Side-chain replacements in an antibody against UspA2

The starting design was an antibody Fv set against the helices, strand and loops of one face of UspA2, a universal stress protein from Methanobrevibacter. All structures and outcomes described here were predicted by computation, and none was checked by experiment.

Target sequence: MYKKIILPTDGSEYSNREILRATKLLAEDGEVIILSVATELRKTAFQRSKDIDRANKESIQEAKEYVAAMKKGFDDSVNVRTKVVVGFPAEAINQVAEEEGADLIIIASSGKRGLHRFVIGSVAEKVLKDSEIDVLLVHD

Starting design: VH: QVQLQESGAEVMKPGASVKISCKATGYTSTDNYVEWVKQRPGHGLEWIGEIYLEKGSAYYNEKFKGKATFTADTSSNTAYMQLSSLTSEDSAVYYCARYYAYPFYWGQGTTLTVSS VL: DIELTQSPATLSVTPGDSVSLSCRASQSVSFYLHWYQQKSHESPRLLIKYIDLLESGIPSRFSGSGSGTDFTLSINSVETEDFGMYFCQQAYSYPYTFGGGTKLEIK

Folding the sequences together gives this model.
């Protein structure tokens, strides 16, 4: 049983499976932190363009919507908190886990259907490589 | 864990030049900006400019053009700021920071004293 | 340059009070508005990024709001470690600029 679980989300269809796994693995007095990492486009010019500004606003707004939607999937009895940060996904996931004192990260594999074996997404691969705590990879 | 380590305090004479370093440890990406900030008592915080580590391209606040020069060494993940033609107005604490990373990292500050 | 005007310049409060600090930009900075805390002889500490996103390790008693030109940092139930200087910063347009600061001090 885990005391503090980081649950990254990008709004993918894996949400229900991740919620179930987090609920089953969470200690009675534990906490789930639902995390979405927004990215920001940096311009190489002297001023931000309207297109870059719009994209960055949308990225942050989508991240807020993703954590809110996933939180609604948890039973009210589960201690759940949401967090949105701006940064590089794998680095931010590992840093939030460290700062929060988490003992588990649950992430989706971004697996693919068909005749090929699963392909691990680049974020999941980096988190697995760099994390110093348990990481649970959830397949579709 | 990520840390930004700046070079130590400096005492310099007017007219000299100084080079302040900002080394990141625990973080290997160079797709990132290093920001430089000056702080003097009574003058608040002043943004000097930034350098994009991967390409070494820099943007300077007009106020500091000709005063500050940024360089970078991507192999050591270190940014540098050189201050030239020092005057007493350059006596300050100088910070480096990484704007896009989570968390946002500040260096510990480098105190520069310029005196005769 | 975009000027950031912070008010009040000094705010004297008792621990447990709730406070709001104002930052007004001379022109729109969209959502690129950040808040920093600085205690004596320390580096600035990022509190809030992009108006309302709490940074790592920042207590939930801190919150941000606003848009465009008018922004607010709120502290619910001030604690003794909260006393110090507070700065806003815009990162919308070069050169990036900081506000002049608000000093939060014990009454």
């Amino acid at each position: 049983m885990y005391k503090k679980i980081i649950l990254p989300t990008d709004g993918s269809e894996y949400s229900n499976r991740e919620i179930l796994r987090a609920t089953k693995l969470l200690a009675e007095d534990g906490e789930v932190i639902i995390l979405s990492v927004a990215t920001e486009l940096r311009k190489t010019a002297f001023q931000r363009s309207k297109d870059i500004d719009r994209a960055n606003k949308e990225s942050i707004q989508e991240a807020k919507e993703y954590v809110a939607a996933m939180k609604k999937g948890f039973d009210d009895s589960v201690n759940v908190r949401t967090k949105v940060v701006v940064g590089f996904p794998a680095e931010a996931i590992n840093q939030v886990a460290e700062e929060e004192g988490a003992d588990l990260i649950i992430i989706a594999s971004s697996g693919k259907r068909g005749l090929h074996r699963f392909v691990i997404g680049s974020v999941a691969e980096k988190v697995l490589k760099d994390s110093e705590i348990d990481v649970l990879l959830v397949h579709d | 864990q990520v840390q930004l380590q700046e070079s130590g305090a400096e005492v310099m004479k007017p007219g000299a030049s100084v080079k302040i370093s900002c080394k990141a440890t625990g973080y290997t990406s160079t797709d990132n900006y290093v920001e430089w900030v000056k702080q003097r008592p009574g003058h608040g915080l002043e943004w000097i400019g930034e350098i994009y580590l991967e390409k070494g391209s820099a943007y300077y606040n007009e106020k500091f053009k000709g005063k500050a020069t940024f360089t970078a060494d991507t192999s050591s993940n270190t940014a540098y700021m050189q201050l030239s033609s020092l005057t007493s107005e350059d006596s300050a604490v100088y910070y480096c920071a990484r704007y896009y990373a989570y968390p946002f990292y500040w260096g510990q500050g480098t105190t520069l004293t310029v005196s005769s | 340059d975009i000027e950031l005007t912070q008010s009040p310049a000094t705010l004297s409060v008792t621990p447990g009070d709730s406070v709001s600090l104002s930052c007004r930009a001379s022109q729109s900075v969209s959502f690129y508005l950040h808040w920093y805390q600085q205690k004596s002889h320390e580096s600035p500490r990022l509190l809030i990024k992009y108006i309302d996103l709490l940074e790592s390790g920042i207590p939930s008693r801190f919150s941000g709001s606003g848009s465009g030109t008018d922004f607010t940092l709120s502290i619910n139930s001030v604690e003794t470690e909260d006393f110090g200087m507070y700065f806003c910063q815009q990162a919308y347009s070069y050169p990036y600029t900081f506000g002049g600061g608000t000093k939060l001090e014990i009454k």

Numbering is sequential along each chain. Heavy-chain Y102 lay against target V85, A92, Q95 and V96, while heavy-chain Y33, E35, E50 and Y100 gathered around target R42. Light-chain loops followed the target helix from D53 to K64. Each trial began from the best design so far, called the parent sequence.

The first trial combined heavy-chain Y to P at position 99 with light-chain F to I at position 31, and the design ranked higher. The tyrosine had only grazed target R42, and proline made no lasting contact. The phenylalanine had rested on target N56, K57 and I60, whereas isoleucine kept only K57. These contacts did not explain the gain. Both replacements were carried forward.

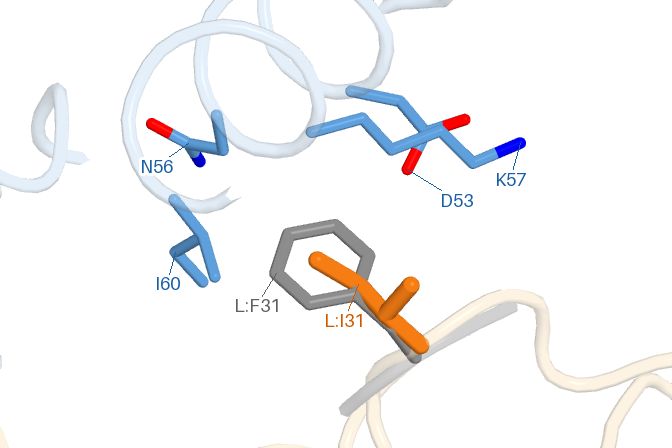
Light-chain F to I at position 31 beside target N56, K57 and I60, with the old side chain gray, the new one orange and target residues blue. Dashes in these pictures mark polar contacts in a single prediction; the description keeps to bonds found in a majority of the models.

Next came heavy-chain E to N at position 50 and Y to I at position 100, a pair predicted to be strongly deleterious. In the parent sequence, the glutamate no longer held a stable contact, but the tyrosine lay against target E40 and K43 and hydrogen-bonded to K43. Isoleucine cannot make that side-chain bond, which may have mattered, although the variant could not be placed reliably on the target.

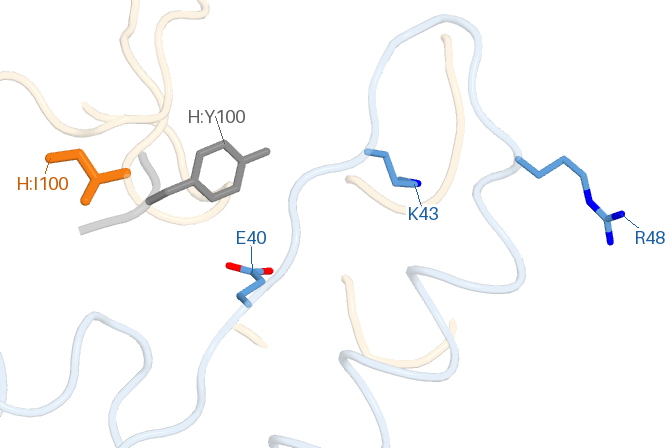
Heavy-chain Y to I at position 100, with target E40, K43 and R48.

Light-chain I to F at position 31, together with Y to K at position 94, left the ranking about level. Phenylalanine regained target N56 and I60. Lysine gave up the tyrosine's contacts with target A45, F46 and Q47 and brought a positive charge near target R42. The effects may have been small or may have cancelled, and the parent sequence stayed.

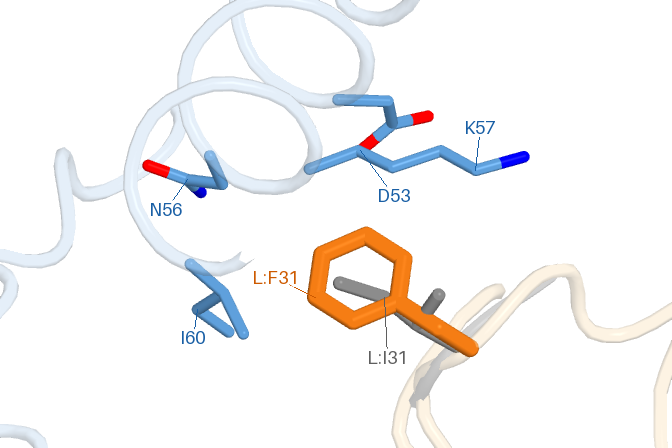
Light-chain I to F at position 31, with target N56, K57 and I60.

Heavy-chain Y to N at position 33 and Y to I at position 102 were predicted to be neutral together. Asparagine lost a hydrogen bond to the backbone of target K43. Isoleucine let go of target V96 and E99 but still met V85, A92 and Q95, suggesting that a sizeable aliphatic group could do much of the ring's work. Neither was kept.

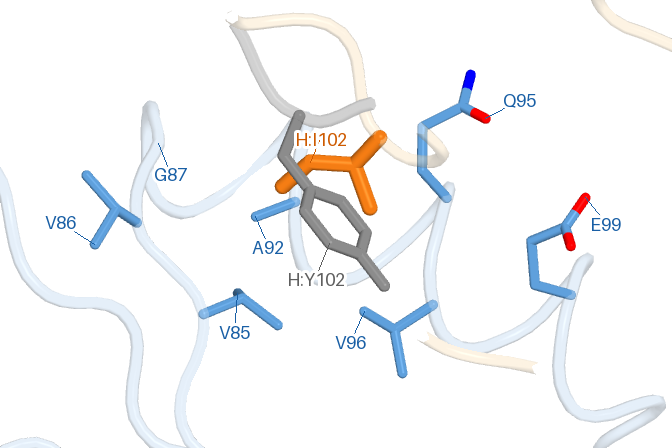
Heavy-chain Y to I at position 102, with target V85, A92, Q95, V96 and E99.

With light-chain D to W at position 52, the modelled interaction got much weaker. Aspartate had formed a salt bridge with target K64, while tryptophan simply leaned on I60 and K64. Nonpolar bulk apparently could not substitute for the charge pair, though contacts with target F46 were also lost.

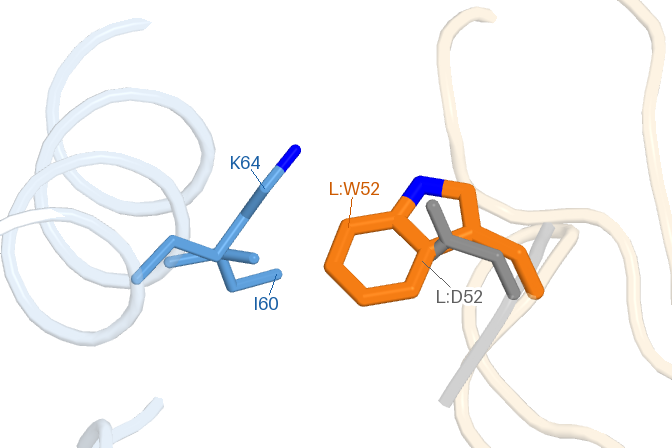
Light-chain D to W at position 52, with target I60 and K64.

Light-chain Y to R at position 96 ranked about the same as the parent sequence and was not adopted. Tyrosine had touched and hydrogen-bonded to target K43, and arginine found no stable partner. That bond therefore seemed dispensable.

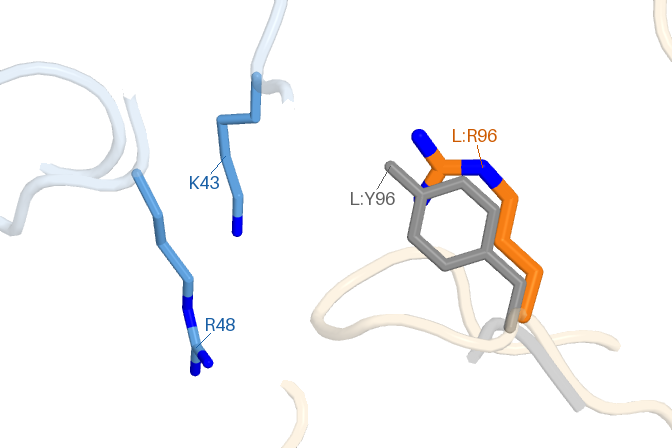
Light-chain Y to R at position 96, with target K43 and R48.

Heavy-chain Y to S at position 102 was far inferior by the score. Tyrosine had covered target V85, A92, Q95 and V96 and hydrogen-bonded to E99, but serine only brushed V85, V86 and Q95. A small polar side chain probably left this largely nonpolar patch uncovered.

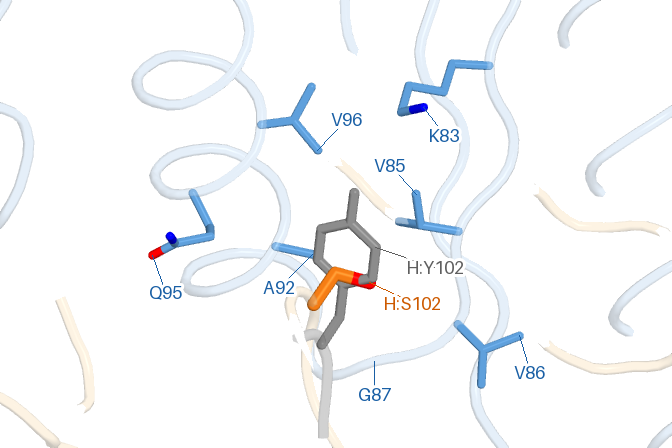
Heavy-chain Y to S at position 102, with target V85, A92, Q95 and V96.

A trial of light-chain Y to G at position 50 with Y to F at position 92 ranked lower. Glycine lost the tyrosine's hydrogen bond to target E40 and its packing against E40, I60 and V86. The phenylalanine's backbone gained a hydrogen bond to target K43, and light-chain K49 paired with target E40. The missing side chain at position 50 was a plausible cause, but it was not tested separately.

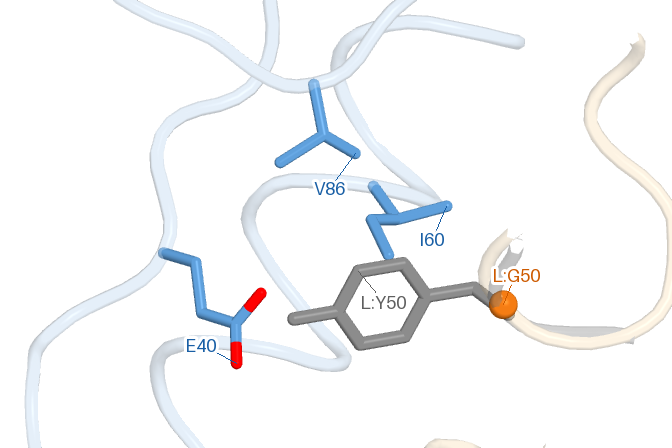
Light-chain Y to G at position 50, with target E40, I60 and V86.

Heavy-chain Y to V at position 102 and light-chain A to I at position 91 together weakened the modelled interaction. Valine retained only target Q95, while light-chain position 91 made marginal contact before and after. Valine may have been too short to span the patch that tyrosine, and to a lesser degree isoleucine, had covered.

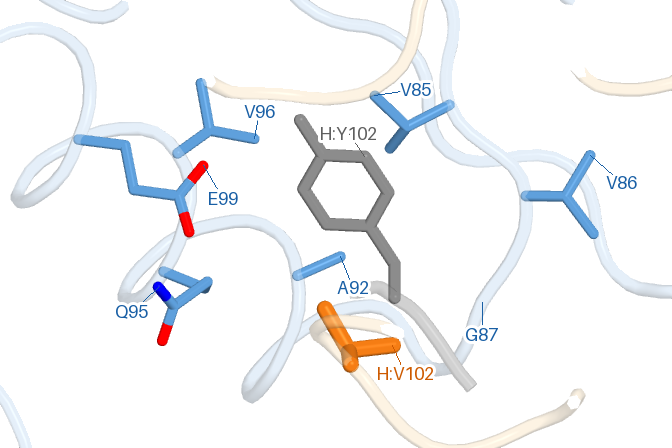
Heavy-chain Y to V at position 102, with target V85, A92, Q95, V96 and E99.

Light-chain S to R at position 30, paired with S to N at position 56, ranked far lower. The first serine had hydrogen-bonded to target D53 and K57, and the second to target E99. Larger side chains may have fitted poorly, but no trustworthy arrangement of the complex emerged to show this.

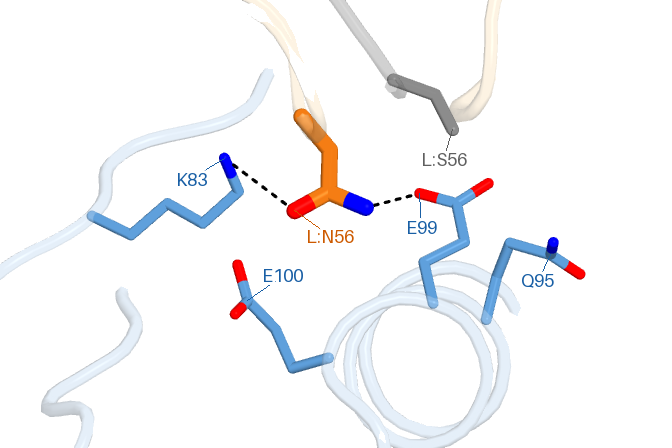
Light-chain S to N at position 56, with target Q95 and E99.

Light-chain Y to R at position 32 was predicted to be deleterious. Tyrosine had lain against target R48 and D53 and hydrogen-bonded to D53 and N56. Arginine offered only a salt bridge to D53. An exposed charge pair competes with water, and here it seemed worth less than the ring and hydroxyl it replaced.

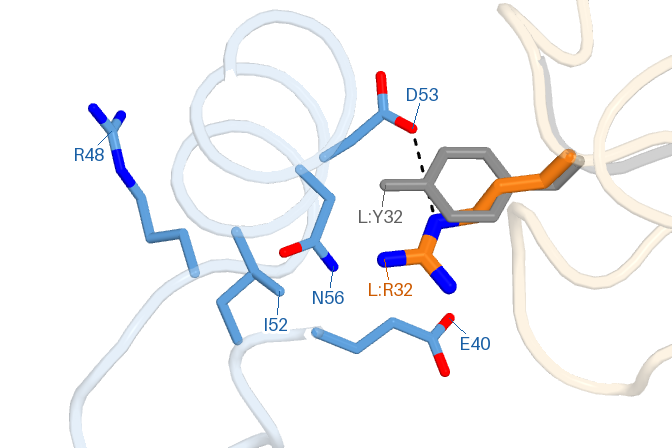
Light-chain Y to R at position 32, with target R48, D53 and N56.

With heavy-chain N to Q at position 32 and Y to H at position 33, the modelled interaction got stronger. Asparagine had scarcely reached target R42, and glutamine had no persistent partner. Histidine exchanged the tyrosine's bond to the target K43 backbone for packing and a hydrogen bond with R42. Nearby, heavy-chain D31 gained contact with target F88. Both replacements entered the parent sequence.

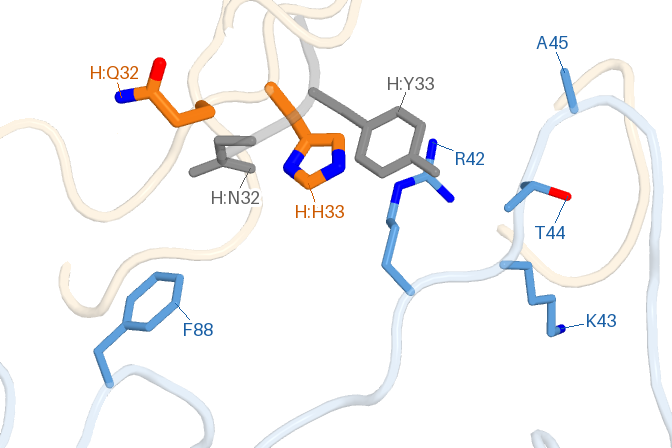
Heavy-chain N to Q at position 32 and Y to H at position 33, with target R42, K43 and F88.

Heavy-chain H to Y at position 33 then ranked lower. Tyrosine returned from target R42 to the K43 backbone, heavy-chain T30 and D31 came off target F88, and T30 lost its bond to target E91. This single reversal showed that histidine contributed, perhaps because its smaller ring let the surrounding loop settle against the target.

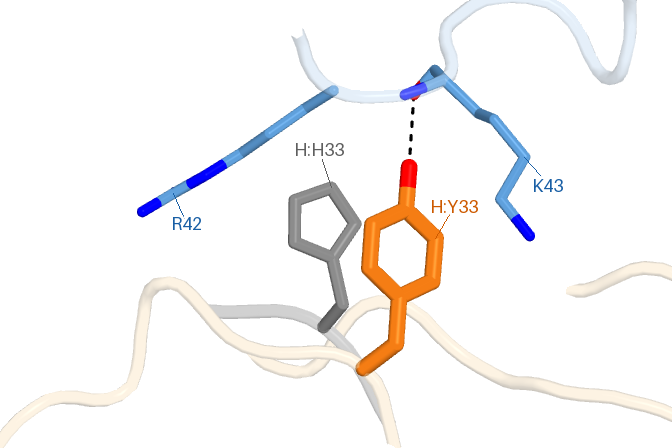
Heavy-chain H to Y at position 33, with target R42 and K43.

Light-chain Y to M at position 50 was superior by the score and was retained. Methionine kept the packing against target E40 and I60 without the hydrogen bond to E40, and light-chain K49 took over the contact with target V86. Read alongside the glycine trial, this suggested that filling the space mattered more than the hydroxyl.

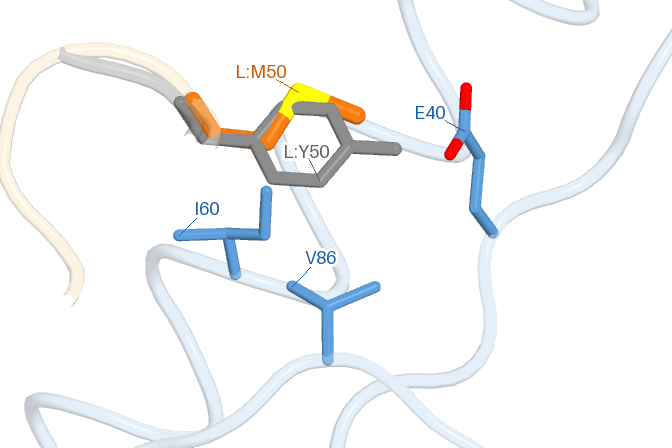
Light-chain Y to M at position 50, with target E40, I60 and V86.

Heavy-chain H to Y at position 33, combined with light-chain I to F at position 31, was far inferior by the score. Tyrosine lay on target R42 as histidine had, and phenylalanine added target I60 to N56 and K57. Although heavy-chain D31 gained a salt bridge with target R42, heavy-chain T30 again lost target F88 and E91. That loss may have contributed, but the two replacements could not be separated in this background.

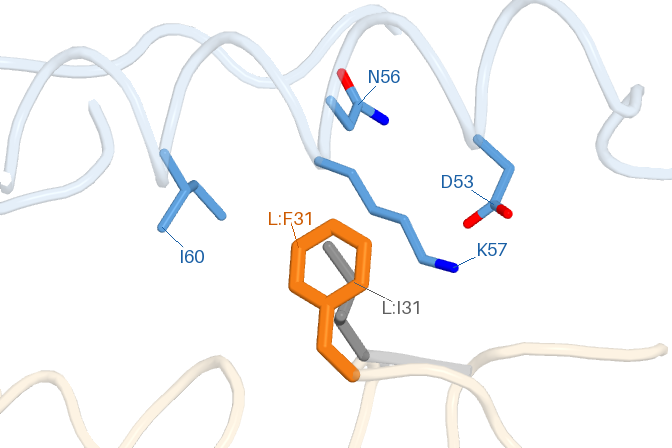
Light-chain I to F at position 31, with target N56, K57 and I60.

The best design came from the fourteenth trial and carried heavy-chain Q32, H33 and P99 with light-chain I31 and M50. It ranked far higher than the start, and its interface was predicted with confidence.

Final design: VH: QVQLQESGAEVMKPGASVKISCKATGYTSTDQHVEWVKQRPGHGLEWIGEIYLEKGSAYYNEKFKGKATFTADTSSNTAYMQLSSLTSEDSAVYYCARPYAYPFYWGQGTTLTVSS VL: DIELTQSPATLSVTPGDSVSLSCRASQSVSIYLHWYQQKSHESPRLLIKMIDLLESGIPSRFSGSGSGTDFTLSINSVETEDFGMYFCQQAYSYPYTFGGGTKLEIK

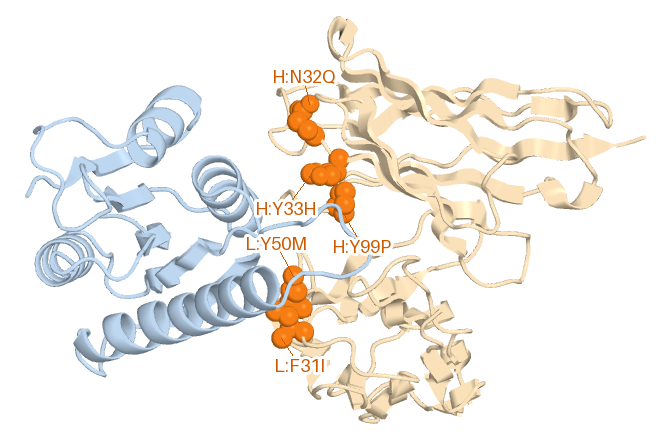
The whole final complex, with the target pale blue, the binder pale orange and side chains that differ from the start as orange spheres.

Against this target, the predictions favored a large side chain with ample nonpolar surface at heavy-chain position 102, covering target V85, A92 and Q95. They preferred histidine to tyrosine at heavy-chain position 33 beside target R42, and flexible, nonpolar methionine at light-chain position 50 against target E40 and I60. Along the target helix, they favored light-chain Y32 facing target D53 and N56, and acidic light-chain D52 opposite target K64. Support for heavy-chain P99 and Y100 and light-chain S30, I31 and S56 was less direct, coming only from paired replacements. The predictions argued against small residues at heavy-chain position 102 and probably light-chain position 50, against trading the K64 salt bridge for bulk, and against giving up light-chain Y32 for a new charge pair.